# Engineering a Minibinder for Gamma-Glutamylcyclotransferase

The target is a bacterial gamma-glutamylcyclotransferase.

Target sequence: MYYFAYGSNMNLDQMKIRCPDSIFIRRVFLTGYRFVYDGKSYSRRGGVANIVKSAEDIVWGGLFEITESCLKNLDEYEGYPSFYNRKEFQVQDDERNFFNAIAYYRTGKVPSEPSSSYRQEVIQGARDCGLPEEYIKENL

Starting binder sequence: MLELFRYILSNPEAYKEALEEVREVLKWEDLKEYFDEEEIEKMLKKYGSEDNVLIYVYFVPISQ

Modelled complex:
């Protein structure tokens, strides 16, 4: 099954720990959403990655192939269903190939600054996945 | 972290030590700073007790 990571799980070292069976495939993007840091995480000490509806925006991330065992692990790391929800989203690559991928999201949270260490982990993950540098600078 | 959390919940001595550690820095009433009431209720239902939820929040880095 496909998984779309747009936050710290783009970090390949972290993703390998959380989801040992995962395979990074390629960078992809989601249209009609915008990246934000929002809410407040105890362990991360600040706002954490989320996506919110925004008709003229996109969210870049990493496409992974995962197992059901991986999904159970990710559910615990994401606090599903209490902290993050999940559903399928349609994402696409640079060559107009489309993928139905699971991604985690939250609703009803207030924008909030992340800790420096969490932000840096997200930025490193974006570079691991080969996300456009302009996107990284403007959104992460 | 997830492996550690699962081990703690399955081992009575590890559970006792973990709970002592968590209680020094995190109280049940503090959770409303990070979670709304519905989120807290869902975690309580999933993990079965307040103490289990506190251990979860402390040991598992919940974030996308």
């Amino acid at each position: 099954m496909y998984y779309f990571a747009y936050g710290s799980n783009m970090n390949l070292d972290q993703m390998k720990i959380r989801c040992p069976d995962s395979i990074f495939i390629r960078r992809v993007f989601l249209t009609g959403y915008r990246f934000v840091y929002d809410g407040k995480s105890y362990s991360r000490r600040g706002g954490v990655a989320n996506i919110v509806k925004s008709a003229e925006d996109i969210v870049w991330g990493g496409l992974f192939e995962i197992t059901e065992s991986c999904l159970k692990n990710l559910d615990e790391y994401e606090g599903y269903p209490s902290f993050y929800n999940r559903k399928e989203f349609q994402v696409q690559d640079d060559e107009r190939n489309f993928f139905n991928a699971i991604a985690y999201y939250r609703t009803g949270k207030v924008p909030s600054e992340p800790s420096s260490s969490y932000r840096q982990e997200v930025i490193q993950g974006a570079r691991d996945c080969g996300l456009p540098e302009e996107y990284i600078k403007e959104n992460l | 972290m997830l492996e550690l959390f699962r081990y703690i919940l399955s081992n009575p001595e590890a559970y006792k030590e973990a709970l002592e550690e968590v209680r020094e820095v995190l109280k049940w009433e503090d959770l409303k700073e990070y979670f709304d009431e519905e989120e807290i209720e869902k975690m309580l239902k999933k993990y079965g007790s307040e103490d289990n939820v506190l251990i979860y929040v402390y040991f598992v880095p919940i974030s996308q």

All structures and binding outcomes described here come from computational prediction rather than measurement.

## Step 1: Y58V

Put simply, Y58V is predicted to leave this binder sticking to the target about as tightly as before. Binder Tyr58, in helix 5, rests against target Tyr42, and valine keeps that contact, suggesting that a small hydrophobic group is enough here. The parent sequence, meaning the best design so far, stays unchanged.

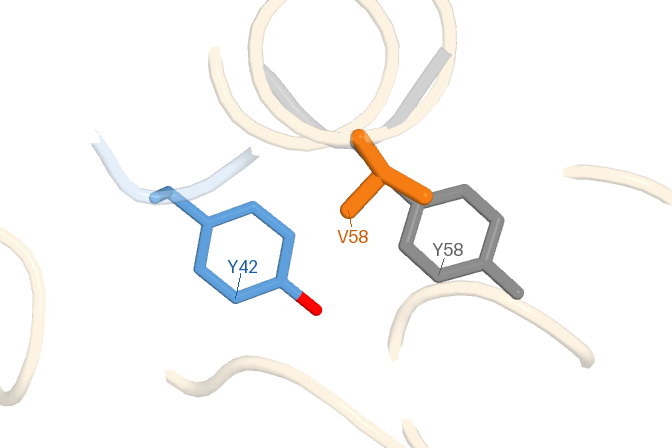
Y58V beside target Tyr42, with the old side chain in gray, the new one in orange and the target in blue. Throughout, dashed lines are the polar contacts of just the one model drawn; a bond that most other predictions lack is treated as absent in the text.

## Step 2: P61L

With P61L, the binder is expected to bind less avidly. Pro61, in the binder's C-terminal tail, touches target Tyr77 and hydrogen-bonds through its backbone to target Arg18. The leucine variant cannot be placed reliably on the target, so its contacts are unknown. Proline's ring may help shape this tail, and the parent sequence retains it.

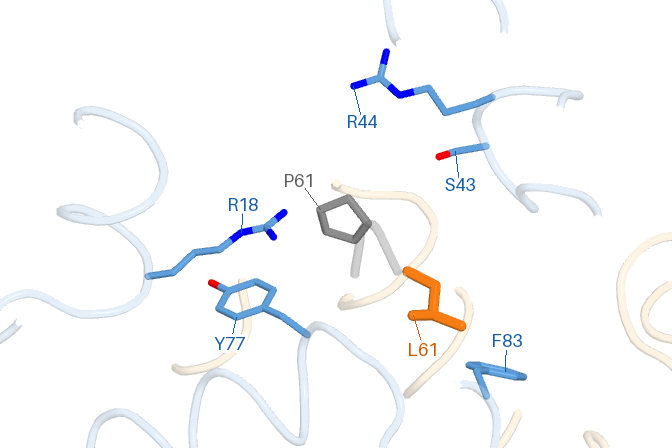
P61L with target Arg18, Ser43, Arg44, Tyr77 and Phe83.

## Step 3: L2P+S63K

L2P+S63K renders the binder less potent in predicted binding. Binder Leu2 lies against target Asn73, Glu76 and Tyr77, while Ser63 in the tail fits among target Arg44, Val48 and Tyr118. No dependable bound structure emerges for the variant. Proline restricts the backbone and lysine adds length and charge, but neither swap can be blamed individually. Both are dropped.

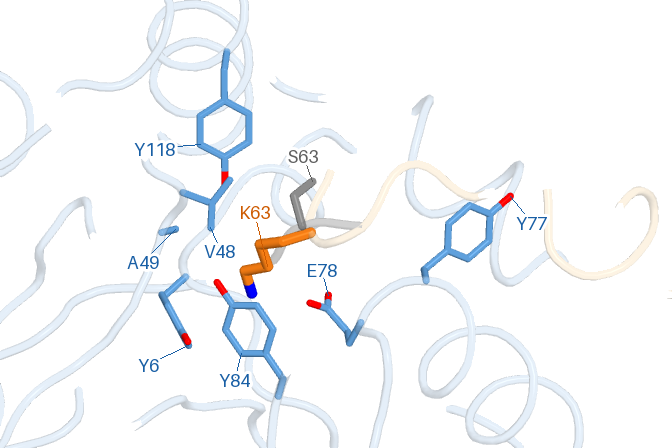
The S63K swap with nearby target residues, including Val48, Tyr77 and Tyr118.

## Step 4: M43R

The predicted effect of M43R is that binding gets weaker. Binder Met43, in helix 4, only grazes target Ser82, and the arginine variant's placement is uncertain. The contacts do not explain the loss, and methionine stays.

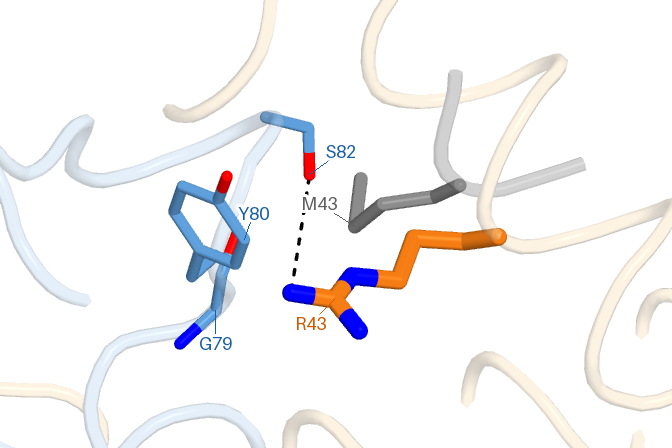
M43R near target Gly79, Tyr80 and Ser82.

## Step 5: V60I

The V60I variant's modelled engagement with the target intensifies. At this position in binder helix 5, both valine and isoleucine touch target Tyr77. Isoleucine's extra carbon may fit the aromatic surface better, although the contacts alone do not account for the gain: binder Pro61 and Ser63 actually lose their backbone hydrogen bonds to target Arg18. V60I enters the parent sequence.

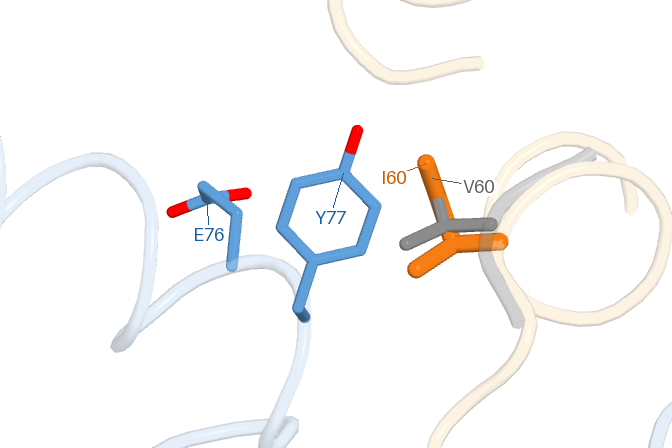
V60I beside target Glu76 and Tyr77.

## Step 6: I62D

The binder with I62D is predicted to underperform the parent sequence. Ile62, in the tail, lies against target Glu78 and Phe83. Aspartate keeps the Phe83 contact and forms side-chain hydrogen bonds to target Ser41 and Ser43, but no longer touches Glu78. Elsewhere, binder Ser63 loses its backbone pairing with target Tyr77, and binder Asp36 its salt bridge to target Lys109. In this arrangement of the tail, the new bonds may not repay the cost of drawing a charge out of water. The swap is set aside.

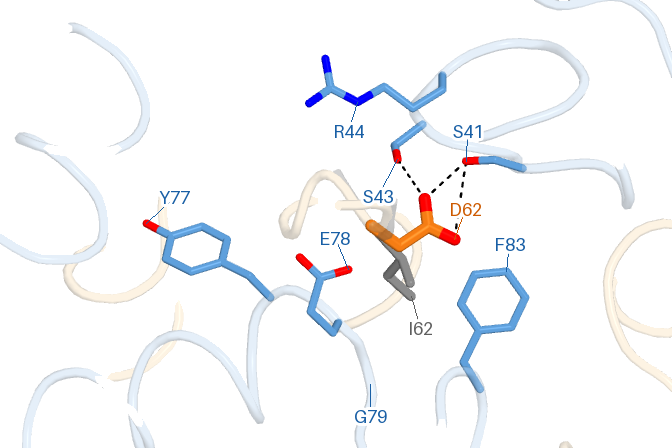
I62D among target residues including Ser41, Ser43, Glu78 and Phe83.

## Step 7: P61M

Put simply, P61M makes this binder stick far less tightly in the prediction. Binder Pro61 leans on target Tyr77, whereas the methionine variant has no trustworthy bound position. As with leucine, removing proline alone may leave the tail too flexible. The parent sequence is unchanged.

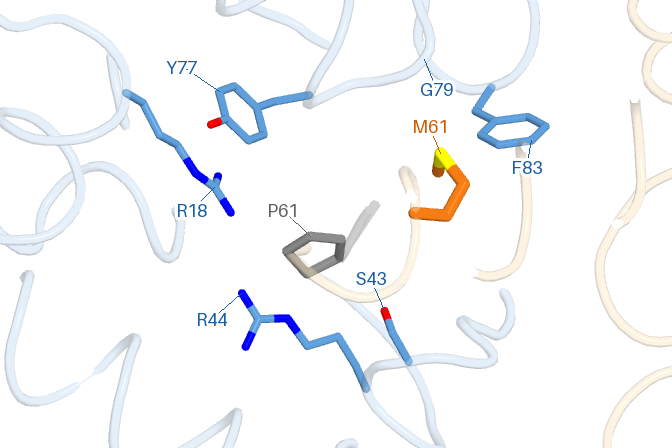
P61M with target residues including Arg18, Ser43, Tyr77 and Phe83.

## Step 8: L2Q

With L2Q, the binder is expected to bind much less avidly. Near the binder's N-terminus, Leu2 covers a patch formed by target Asn73, Glu76 and Tyr77. Glutamine is similar in size but polar, so hydrophobic contact probably matters here, though the variant's placement is too uncertain to confirm it. Leucine stays.

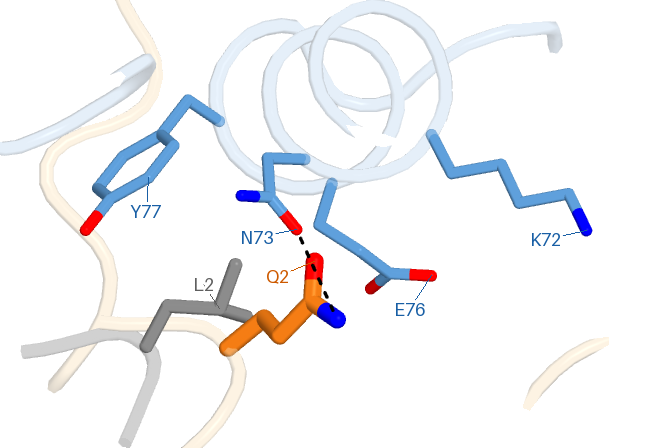
L2Q beside target Lys72, Asn73, Glu76 and Tyr77.

## Step 9: P61V

P61V renders the binder far less potent in computed binding. Whether valine preserves proline's contact with target Tyr77 is unknown, because the complex cannot be modelled reliably. Leucine, methionine and valine have each fared worse as lone swaps, suggesting that hydrophobicity cannot replace proline's geometry while its neighbours in the tail remain the same. The swap is discarded.

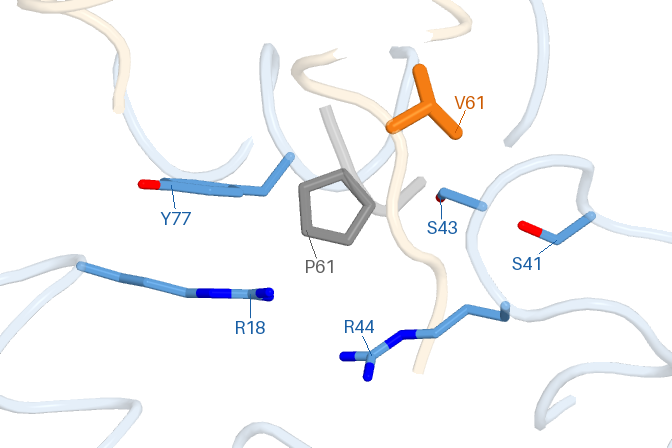
P61V, with the variant laid onto the earlier design's pose, near target Arg18, Ser41, Ser43, Arg44 and Tyr77.

## Step 10: P61M+I62D

The predicted effect of P61M+I62D is that binding gets stronger. The tail changes partners. Where binder Pro61 touches target Tyr77, Met61 instead meets target Phe83 and hydrogen-bonds through its backbone to target Ser43, taking over roles of binder Ile62. Binder Asp62 now forms salt bridges with target Arg18 and Arg44, hydrogen-bonds to target Ser43 and pairs its backbone with that of target Tyr77.

Each swap alone lowers predicted binding in this same parent sequence, so the gain belongs to the pair. Plausibly, methionine covers the aromatic patch while aspartate reaches the positive partners it lacks in step 6. Both swaps are carried forward.

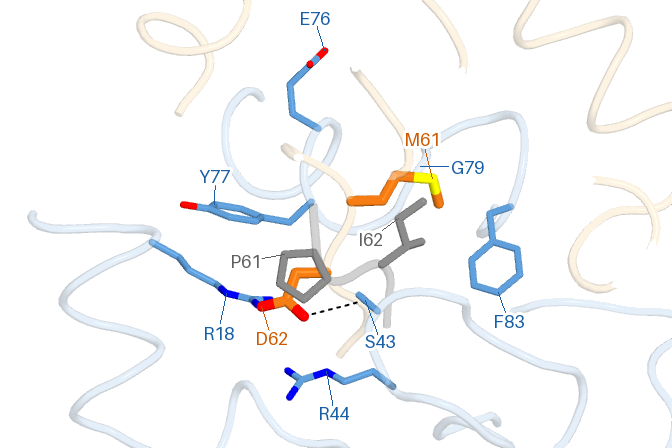
P61M+I62D with target residues including Arg18, Ser43, Arg44, Tyr77 and Phe83.

## Step 11: Q64H

The Q64H variant's engagement with the target is predicted to fade. Gln64, the binder's terminal residue, nestles among target Tyr6, Glu78 and Tyr84, and its side chain hydrogen-bonds to Tyr6 and to the backbone of target Tyr104. Histidine occupies the same pocket and also presses against target Asn9 and Tyr104, but loses those side-chain bonds. The flexible amide seems to suit this pocket better than a rigid ring, and glutamine stays.

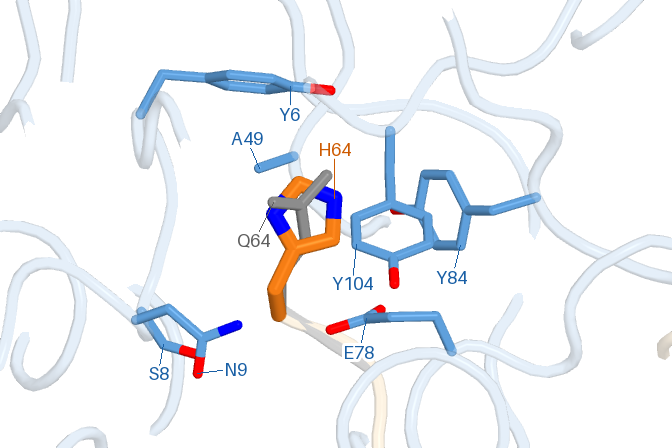
Q64H among target residues including Tyr6, Asn9, Glu78, Tyr84 and Tyr104.

## Step 12: Y34V

The binder with Y34V falls far short of the parent sequence in predicted binding. Binder Tyr34, in helix 3, spans target Lys40, Ser41 and Tyr42. Valine loses Ser41, though it reaches target Phe83 and makes a backbone hydrogen bond to target Lys109. Other contacts shift too, with binder Tyr58 leaving target Tyr42. The broad ring probably seats the binder on this target loop in a way that valine cannot. Tyrosine is retained.

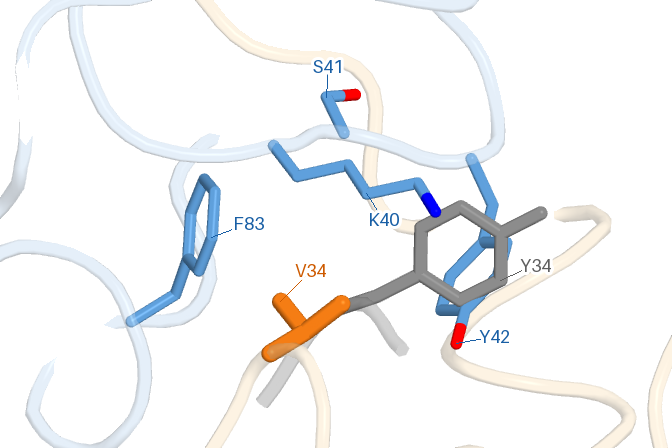
Y34V with target Lys40, Ser41, Tyr42 and Phe83.

## Step 13: E39D

Put simply, E39D is expected to leave the binder sticking much as before. Binder Glu39, in helix 4, touches target Ser82 and forms a salt bridge with target Lys109. The shorter aspartate keeps the former contact and loses the latter. That bridge appears to contribute little, as is common for charge pairs exposed to water. The parent sequence keeps glutamate.

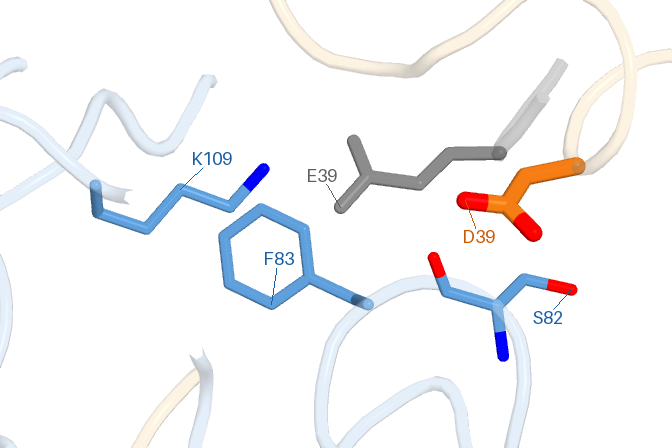
E39D near target Ser82, Phe83 and Lys109.

## Step 14: S63P

With S63P, the binder is predicted to bind far more avidly. Binder Ser63 touches target Val48 and hydrogen-bonds through its backbone to target Arg44. Proline preserves both interactions and adds contact with target Ser41 and Phe83. Its ring may fill the space more completely while stiffening the tail, reducing the freedom lost on binding. S63P joins the parent sequence.

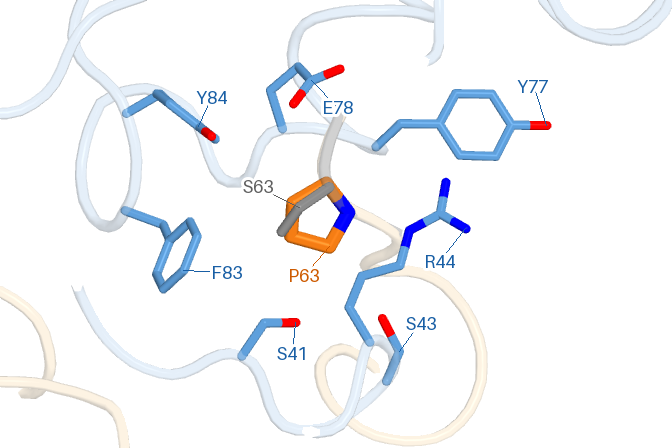
S63P among target residues including Ser41, Arg44 and Phe83.

## Step 15: D62I

D62I renders the binder neither clearly more nor less potent in predicted binding. Binder Asp62's salt bridges to target Arg18 and Arg44 disappear, but isoleucine lies against Arg44 and keeps the backbone hydrogen bonds to target Arg18 and Tyr77. This variant differs from that of step 7 only by Pro63, suggesting that proline there supports the tail well enough to make the charge optional. Aspartate remains in the parent sequence.

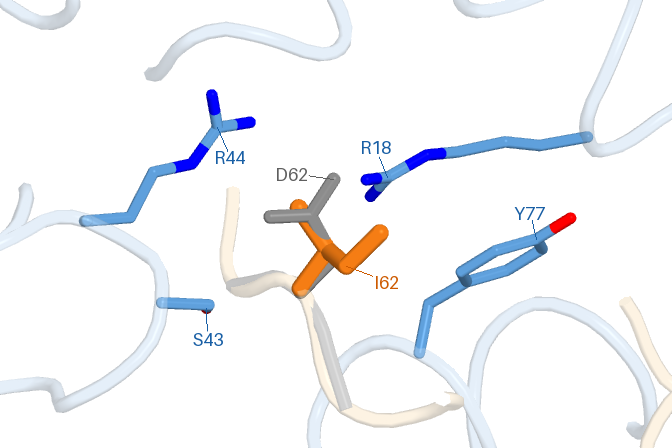
D62I with target Arg18, Ser43, Arg44 and Tyr77.

## Step 16: P63K

The computed effect of P63K is that binding gets much weaker. Lysine gives up binder Pro63's contacts with target Ser41, Arg44, Val48 and Phe83, making only a backbone hydrogen bond to target Arg18. Binder Leu2 also loses touch with target Tyr77. A long, positive side chain is probably ill suited to a snug site bordered by arginines. Proline stays.

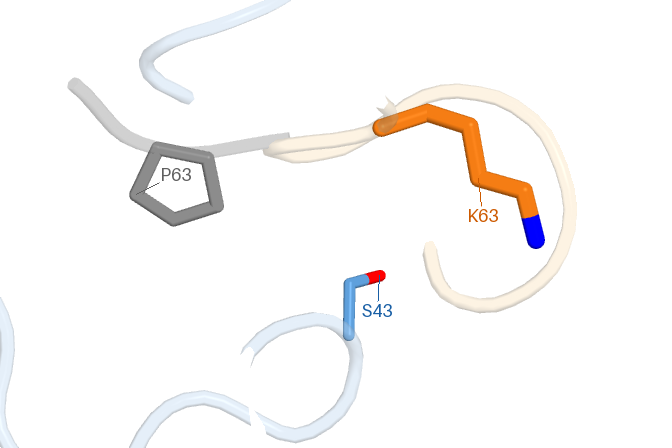
P63K, with the old binder laid onto the new pose, near target Ser43.

## The resulting design

The best design is the one from step 14. It carries V60I+P61M+I62D+S63P and is predicted to bind far better than the starting binder, with a confidently modelled interface.

Final binder sequence: MLELFRYILSNPEAYKEALEEVREVLKWEDLKEYFDEEEIEKMLKKYGSEDNVLIYVYFIMDPQ

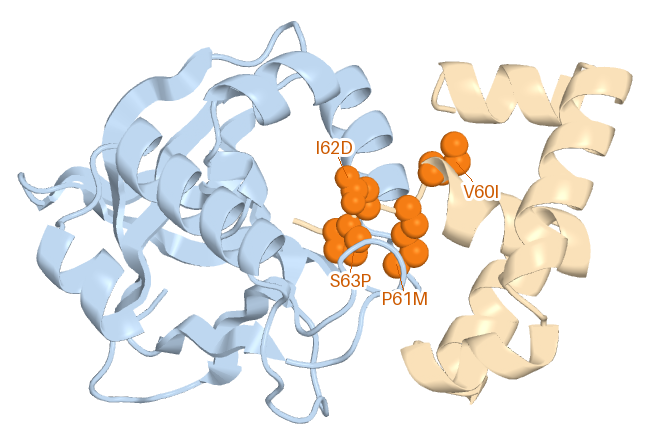
The whole final complex, with the target in pale blue, the binder in pale orange and the side chains that differ from the start as orange spheres.

## What this target wants from a binder

The predictions favor a closely fitted C-terminal tail, preceded by isoleucine at binder position 60. Binder Met61 covers target Phe83, Asp62 meets target Arg18 and Arg44, Pro63 fits against target Ser41, Val48 and Phe83, and Gln64 offers an amide to the pocket at target Tyr6. These choices depend on one another: Met61 is favored only alongside Asp62 or Pro63, and once Met61 and Pro63 are present, position 62 accepts isoleucine too.

Beyond the tail, the predictions favor hydrophobic Leu2 against target Tyr77 and aromatic Tyr34 across the target loop from Lys40 to Tyr42. Binder positions 39 and 58 tolerate the smaller aspartate and valine, respectively. The changes to avoid in the binder are glutamine at 2, valine at 34, arginine at 43, lysine at 63, histidine at 64, and the lone swaps tried at 61 or 62 in the original tail.